# Substitutions in a minibinder against a Sphingobacterium SnoaL-like domain-containing protein

The target is a SnoaL-like domain-containing protein from Sphingobacterium.

Target sequence: MKPTVPTYCGNSPKMQLIADFNLAFAAGDIQKVLSYVHDDIQWEMLGDQIITGHEAIAAFIKEHANLQVVSWEVEDILSHGRLGSARGTVQLDKQTIYFADFYTFTSTAANAKIKKIKTLAISKTLQKGILPGF

Starting binder sequence: SIREALEARLEALERAIDRFEDRMAERDRRAARSGDPAEGFNSSAMVFKLLRLLRQRARVRRMLRELDAQ

Here is the predicted structure of the unmutated complex.
Amino acid sequence: MKPTVPTYCGNSPKMQLIADFNLAFAAGDIQKVLSYVHDDIQWEMLGDQIITGHEAIAAFIKEHANLQVVSWEVEDILSHGRLGSARGTVQLDKQTIYFADFYTFTSTAANAKIKKIKTLAISKTLQKGILPGF
Amino acid sequence: SIREALEARLEALERAIDRFEDRMAERDRRAARSGDPAEGFNSSAMVFKLLRLLRQRARVRRMLRELDAQ
Repeated sequence: MKPTVPTYCGNSPKMQLIADFNLAFAAGDIQKVLSYVHDDIQWEMLGDQIITGHEAIAAFIKEHANLQVVSWEVEDILSHGRLGSARGTVQLDKQTIYFADFYTFTSTAANAKIKKIKTLAISKTLQKGILPGF
Repeated sequence: SIREALEARLEALERAIDRFEDRMAERDRRAARSGDPAEGFNSSAMVFKLLRLLRQRARVRRMLRELDAQ
């Protein structure tokens, strides 16, 4: 399922970059994802693993592309200086995942690359007898 | 054979996913009994582990489909 992103990001270069990064990631567009991230990118999934560098990111995207989700919505995106954030919801068959990503850019420049991402997530079991939209 | 190994791995992944989802469902039942909404949420570590299992299963399923297409 292709994710949705907020439409208000076009007036902020870093907010738009975060939106485009998430769309490229969901599409499995490895070359485009790598164009947004620094060579020394660190992606920490809190409580699980840290993925470092372009090769590891590419491998993760290839594996992630095999996963089918019911829906993916990036709900809010913010930025300030070298920092950014995105939060949203991923719907699986039996779980609703609530995620928050925090970005650190190499500089305040509009075209700065993502140097670090830290992701936190929680989930809740989908209530029986009531299915979210398809 | 490669097929037999993949089928065995798929079975193991299905059992692991079922155990994980059962554990998550029990947390939801506990939240309903206690009235504490925090009891019904699973940690980041649990979420990422489930996602890893689901990705692994998806990969094995794809590999089996590719063998069937030969």

All structures and binding outcomes described here are computational predictions, not measurements.

1. According to the structural model, S44→L + R52→H greatly decreases binding to the target. In the starting binder's second helix, S44 hydrogen-bonds to the backbone of target A121 and R52 forms a salt bridge with target D48. The candidate cannot be placed reliably on the target, so loss of these polar contacts is only a possible explanation. The starting binder remains the working design.

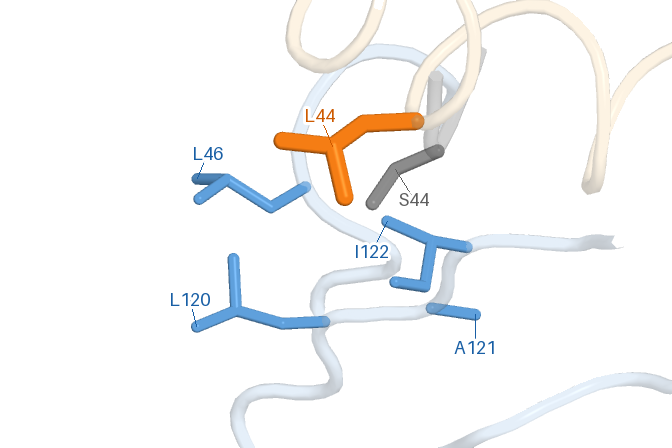
S44→L beside target L46, L120, A121 and I122, with the old side chain in gray, the new one in orange and target residues in blue. Each close-up shows one of several predicted models, with close polar atoms joined by dashes; some don't hold up in repeat predictions, and the text doesn't count them.

2. Relative to the working design, N42→W + L51→Y gives a much poorer predicted binder. In the binder's loop, W42 keeps the backbone pairing with target S123 but lacks asparagine's additional hydrogen bond to it. Position 51 leaves target I97 for F60, H64 and L67, hydrogen-bonding to H64. The new contacts apparently do not compensate for the lost ones or the added bulk.

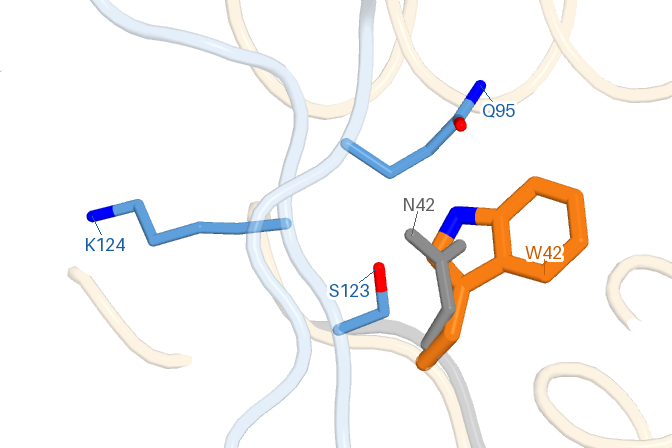
N42→W near target Q95, S123 and K124.

3. If N42→H + A45→P is introduced, binding is expected to weaken. H42 retains only the backbone pairing with target S123 and rests against target K124, while P45 touches target G47 as alanine does. The missing asparagine hydrogen bond or proline's constraint on the start of helix 2 could be responsible.

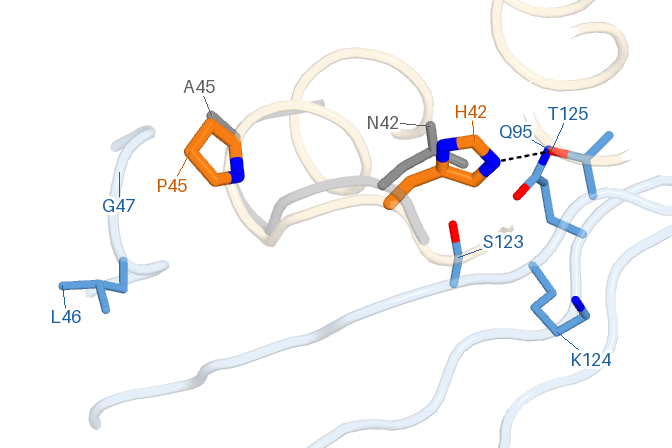
N42→H + A45→P with target G47, S123, K124 and nearby residues.

4. In the model, F41→Y + Q56→R increases binding. Loop residue Y41 lies against target Y98, I122 and K124, as phenylalanine does, and neighboring binder N42 gains a hydrogen bond to the target S123 backbone. In helix 2, Q56 grazes target E63, whereas R56 has no lasting partner. A better-seated loop may explain the gain, although neither substitution is tested alone. This candidate becomes the working design.

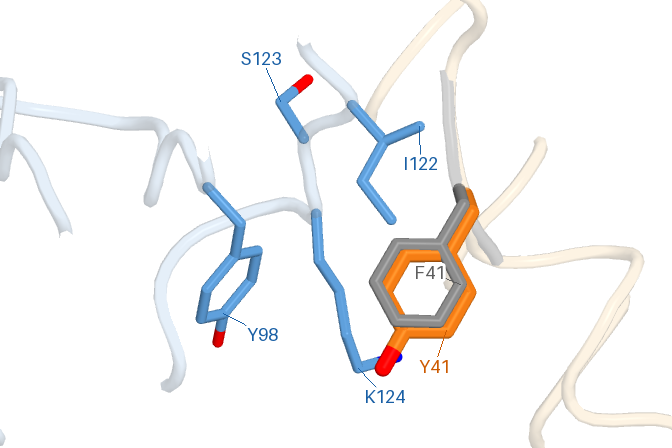
F41→Y with target Y98, I122, S123 and K124.

5. Compared with the working design, R57→K + R62→A yields a roughly equivalent predicted binder. Position 57 makes no stable target contact with either side chain, and position 62 only brushes target N66 in each case. The salt bridge from binder R59 to target E63 also disappears, suggesting that this end of helix 2 is tolerant. The pair is not carried forward.

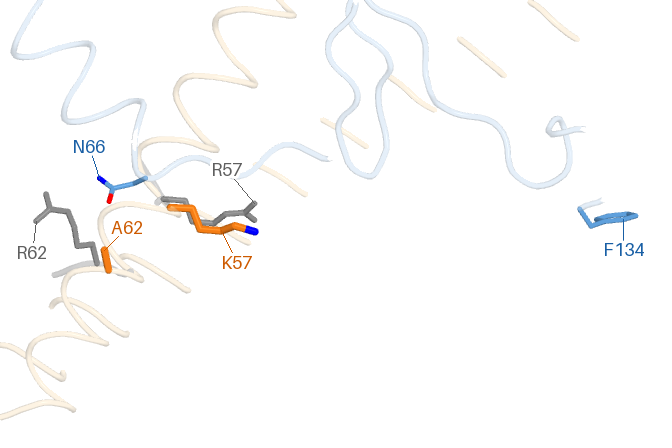
R57→K + R62→A with target N66 and F134.

6. With R52→L + R55→P, binding is expected to weaken sharply. L52 cannot replace the salt bridge to target D48. R55 lies along target F60, E63, H64 and L67, while P55 reaches only E63 and H64. Proline in the middle of helix 2 may also distort the helix, compounding the loss of a charge pair.

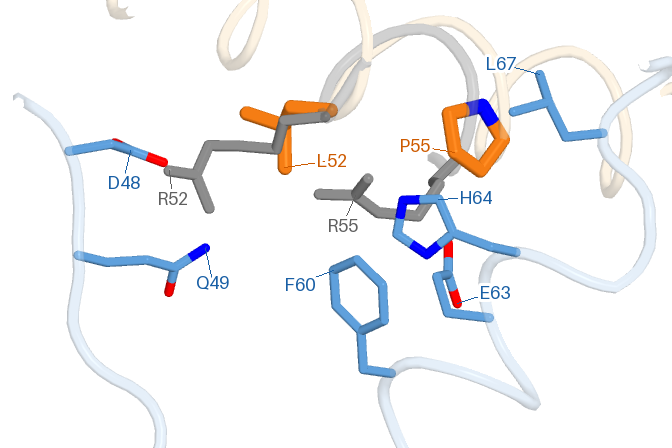
R52→L + R55→P with target D48, F60, E63, H64 and L67.

7. The model predicts that M24→R + R52→M strongly decreases binding. M24, in helix 1, rests on target Q95 and has a backbone hydrogen bond with target T125, while R52 pairs with target D48. No dependable bound arrangement emerges, so new contacts cannot explain the result. Removal of R52 is nevertheless shared with candidates 1 and 6, which suggests that its charge matters.

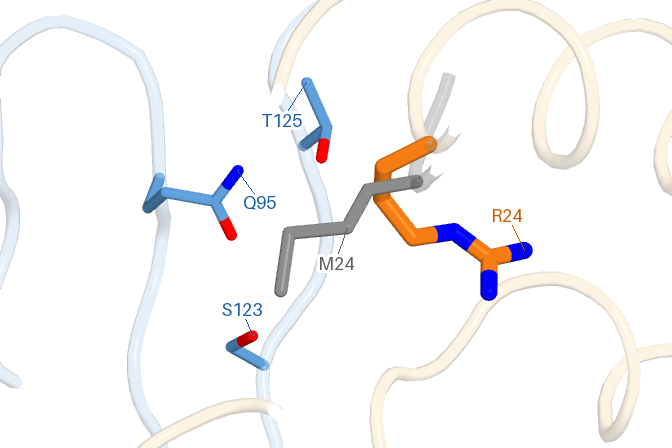
M24→R near target Q95, S123 and T125.

8. Relative to the working design, F48→H + A58→V makes a far poorer binder in the prediction. F48, in helix 2, sits among target M45, L46, D48, T119 and A121, and histidine keeps only M45 and D48. V58 retains target N66 and adds L67. The smaller, more polar ring at 48 probably suits this partly hydrophobic patch less well.

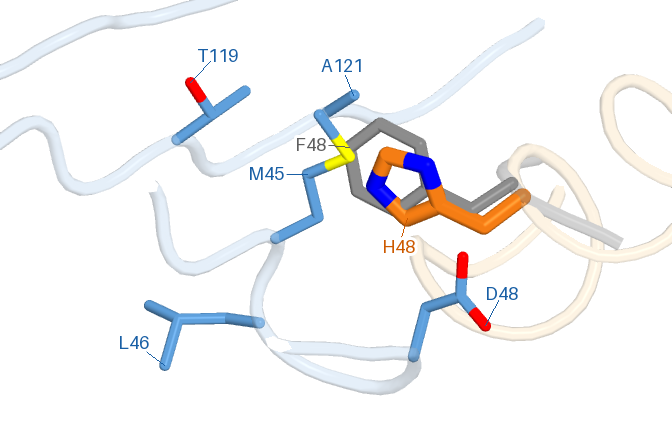
F48→H among target M45, L46, D48, T119 and A121.

9. If Y41→R + R57→H is introduced, modelled binding weakens. R41 gives up the ring's contacts with target Y98, I122 and K124, and binder N42 loses its backbone pairing with target S123. Position 57 still has no stable partner. Helix 1 gains contacts with target T125, but these seem insufficient to replace an aromatic anchor for the loop.

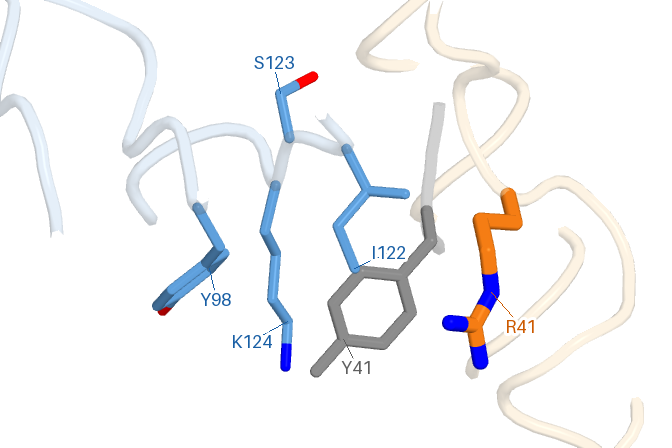
Y41→R beside target Y98, I122, S123 and K124.

10. According to the model, N42→F + R59→K greatly decreases binding. K59 preserves the salt bridge with target E63. F42 preserves the backbone pairing with target S123 but loses asparagine's other hydrogen bonds to target Q95 and S123. Together with candidates 2 and 3, this suggests that a ring fits poorly at position 42.

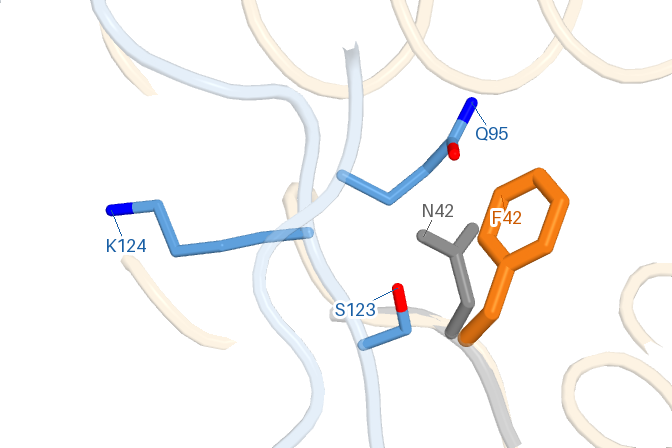
N42→F near target Q95, S123 and K124.

11. Against the working design, S44→Y + A45→N gives a much weaker predicted binder. Y44 leans on target I122 instead of hydrogen-bonding to the A121 backbone, and N45 scarcely reaches target G47. Binder Y41 also loses contact with target K124. The start of helix 2 probably needs small side chains to approach the target strand closely.

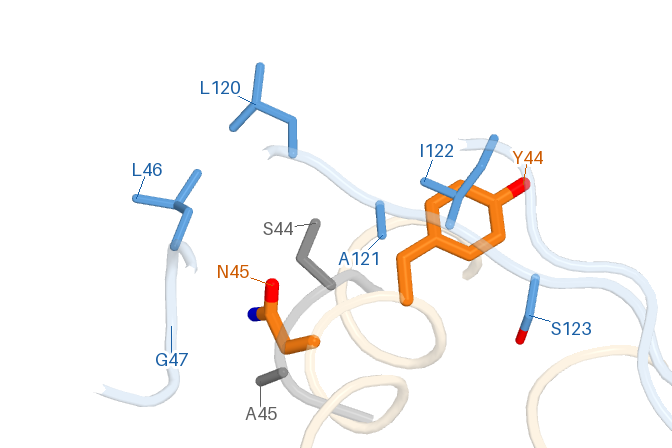
S44→Y + A45→N with target G47, A121, I122 and nearby residues.

12. With F48→H + L54→T, binding is expected to fall steeply. The substitutions replace F48, which covers the patch around target M45 and L46, and L54, which only skims target L67 and L92. The complex is too uncertain to assign new contacts, but the outcome agrees with candidate 8 in pointing to a need for phenylalanine's hydrophobic surface.

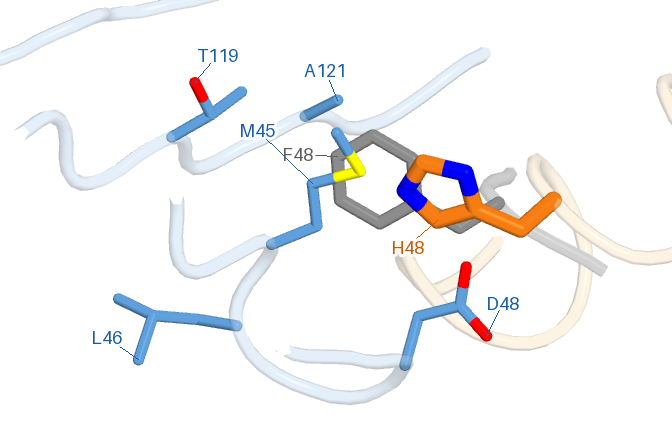
F48→H beside target M45, L46, D48, T119 and A121.

13. In the model, D28→E + E39→S increases binding. D28, in helix 1, forms a salt bridge with target K124 and touches T125. E28 instead lies against both residues and hydrogen-bonds to T125, including its backbone, plausibly because glutamate reaches farther. Loop position 39 has no persistent target contact before or after, though an indirect contribution is possible. This candidate becomes the working design.

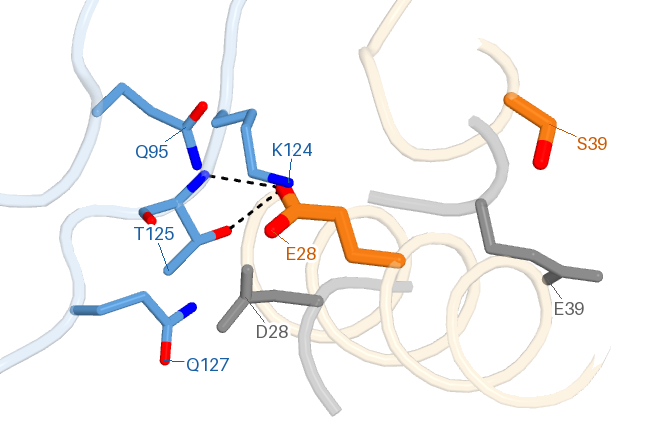
D28→E + E39→S with target Q95, K124, T125 and Q127.

14. Relative to the working design, A38→E + N42→S makes a better predicted binder. Position 38, previously unengaged, gains a backbone hydrogen bond with target K124, as does binder G40. S42 keeps only the backbone pairing with target S123, so asparagine's extra hydrogen bonds appear dispensable. Bulk is therefore the likelier problem with the earlier rings at 42, and serine may let the loop settle closer. Both substitutions enter the working design.

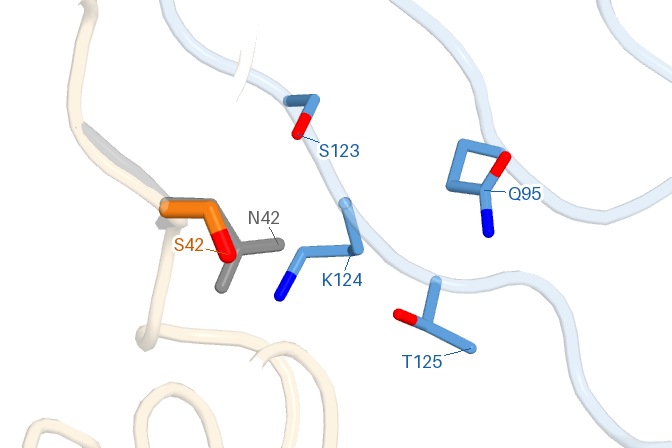
N42→S with target Q95, S123, K124 and T125.

15. If A25→M + L54→F is introduced, binding is predicted to weaken. M25, in helix 1, extends from target T125 to Q127, and F54 presses against target L67 and L92, which leucine only skims. The contacts increase and do not explain the decline.

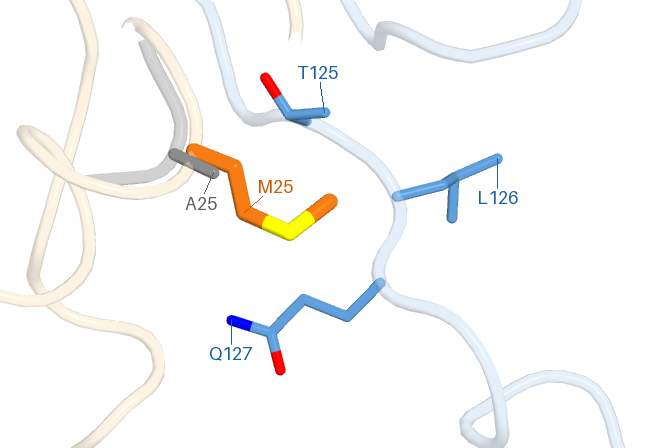
A25→M beside target T125, L126 and Q127.

16. The model indicates that E21→T + E28→R greatly decreases binding. T21 loses the salt bridge to target K94 and the hydrogen bond to target Q95. R28 still bonds to the target T125 backbone but brings positive charge close to target K124, whose hydrogen bonds with binder E38 and G40 disappear. Acidic side chains on helix 1 probably complement these lysines better.

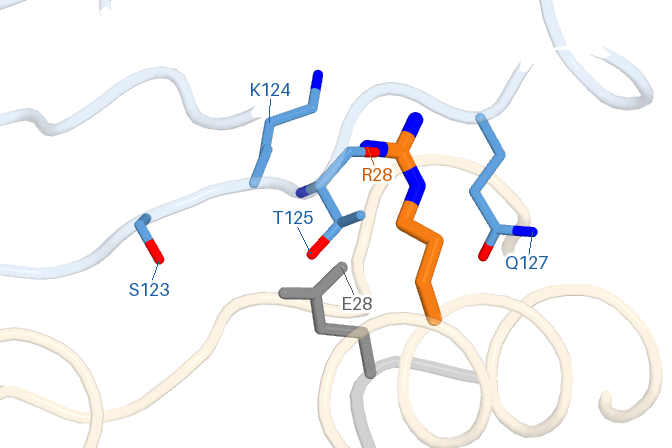
E28→R near target S123, K124, T125 and Q127.

17. Compared with the working design, M24→E + E38→R produces a far poorer predicted binder. Position 24 stays at the fringe of target S123 and T125, while R38 loses the backbone hydrogen bond with target K124. Binder A25 and E28 also shed contacts around target K124 and T125, suggesting that the altered charges unsettle both helix 1 and the loop.

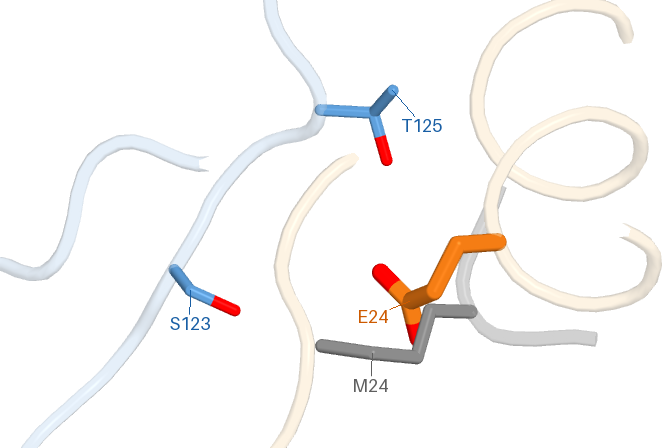
M24→E near target S123 and T125.

18. With S42→L + R62→H, binding is expected to weaken greatly. H62 touches target N66 without arginine's hydrogen bond. L42 keeps the backbone pairing with target S123 and packs against it, but binder E38 and G40 lose their bonds to target K124. A large side chain at 42 may be displacing the loop, and the working design is unchanged.

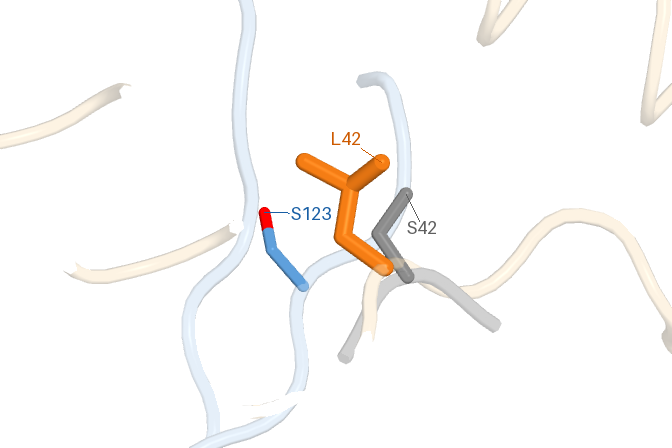
S42→L beside target S123.

The best design overall is candidate 14, which carries D28→E + A38→E + E39→S + F41→Y + N42→S + Q56→R and is predicted to bind far better than the starting binder.

Final binder sequence: SIREALEARLEALERAIDRFEDRMAERERRAARSGDPESGYSSSAMVFKLLRLLRRRARVRRMLRELDAQ

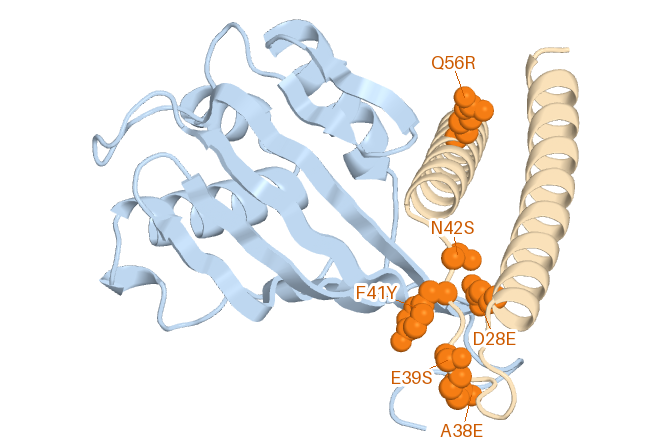
The final complex, with the target in pale blue, the binder in pale orange and side chains that differ from the start as orange spheres.

The predictions favor a binder that fits closely along the target strand from A121 to T125, although paired substitutions make each positional preference an inference. This fit uses an aromatic residue at binder position 41, small residues at 42, 44 and 45, and backbone hydrogen bonds from 38, 40, 42 and 44. On helix 1, glutamates at 21 and 28 suit target K94 and the K124–T125 segment.

On helix 2, the favored design places hydrophobic V47 and L51 against target I97, F48 against target M45 and L46, and positively charged R52 opposite target D48. Binder R55 lies along target F60, E63 and H64, while positions 57 and 62 appear more permissive. The predictions disfavor bulk at 42 or 44, histidine at 48, removal of R52, proline within helix 2, and arginine at 28, 38 or 41 near target K124.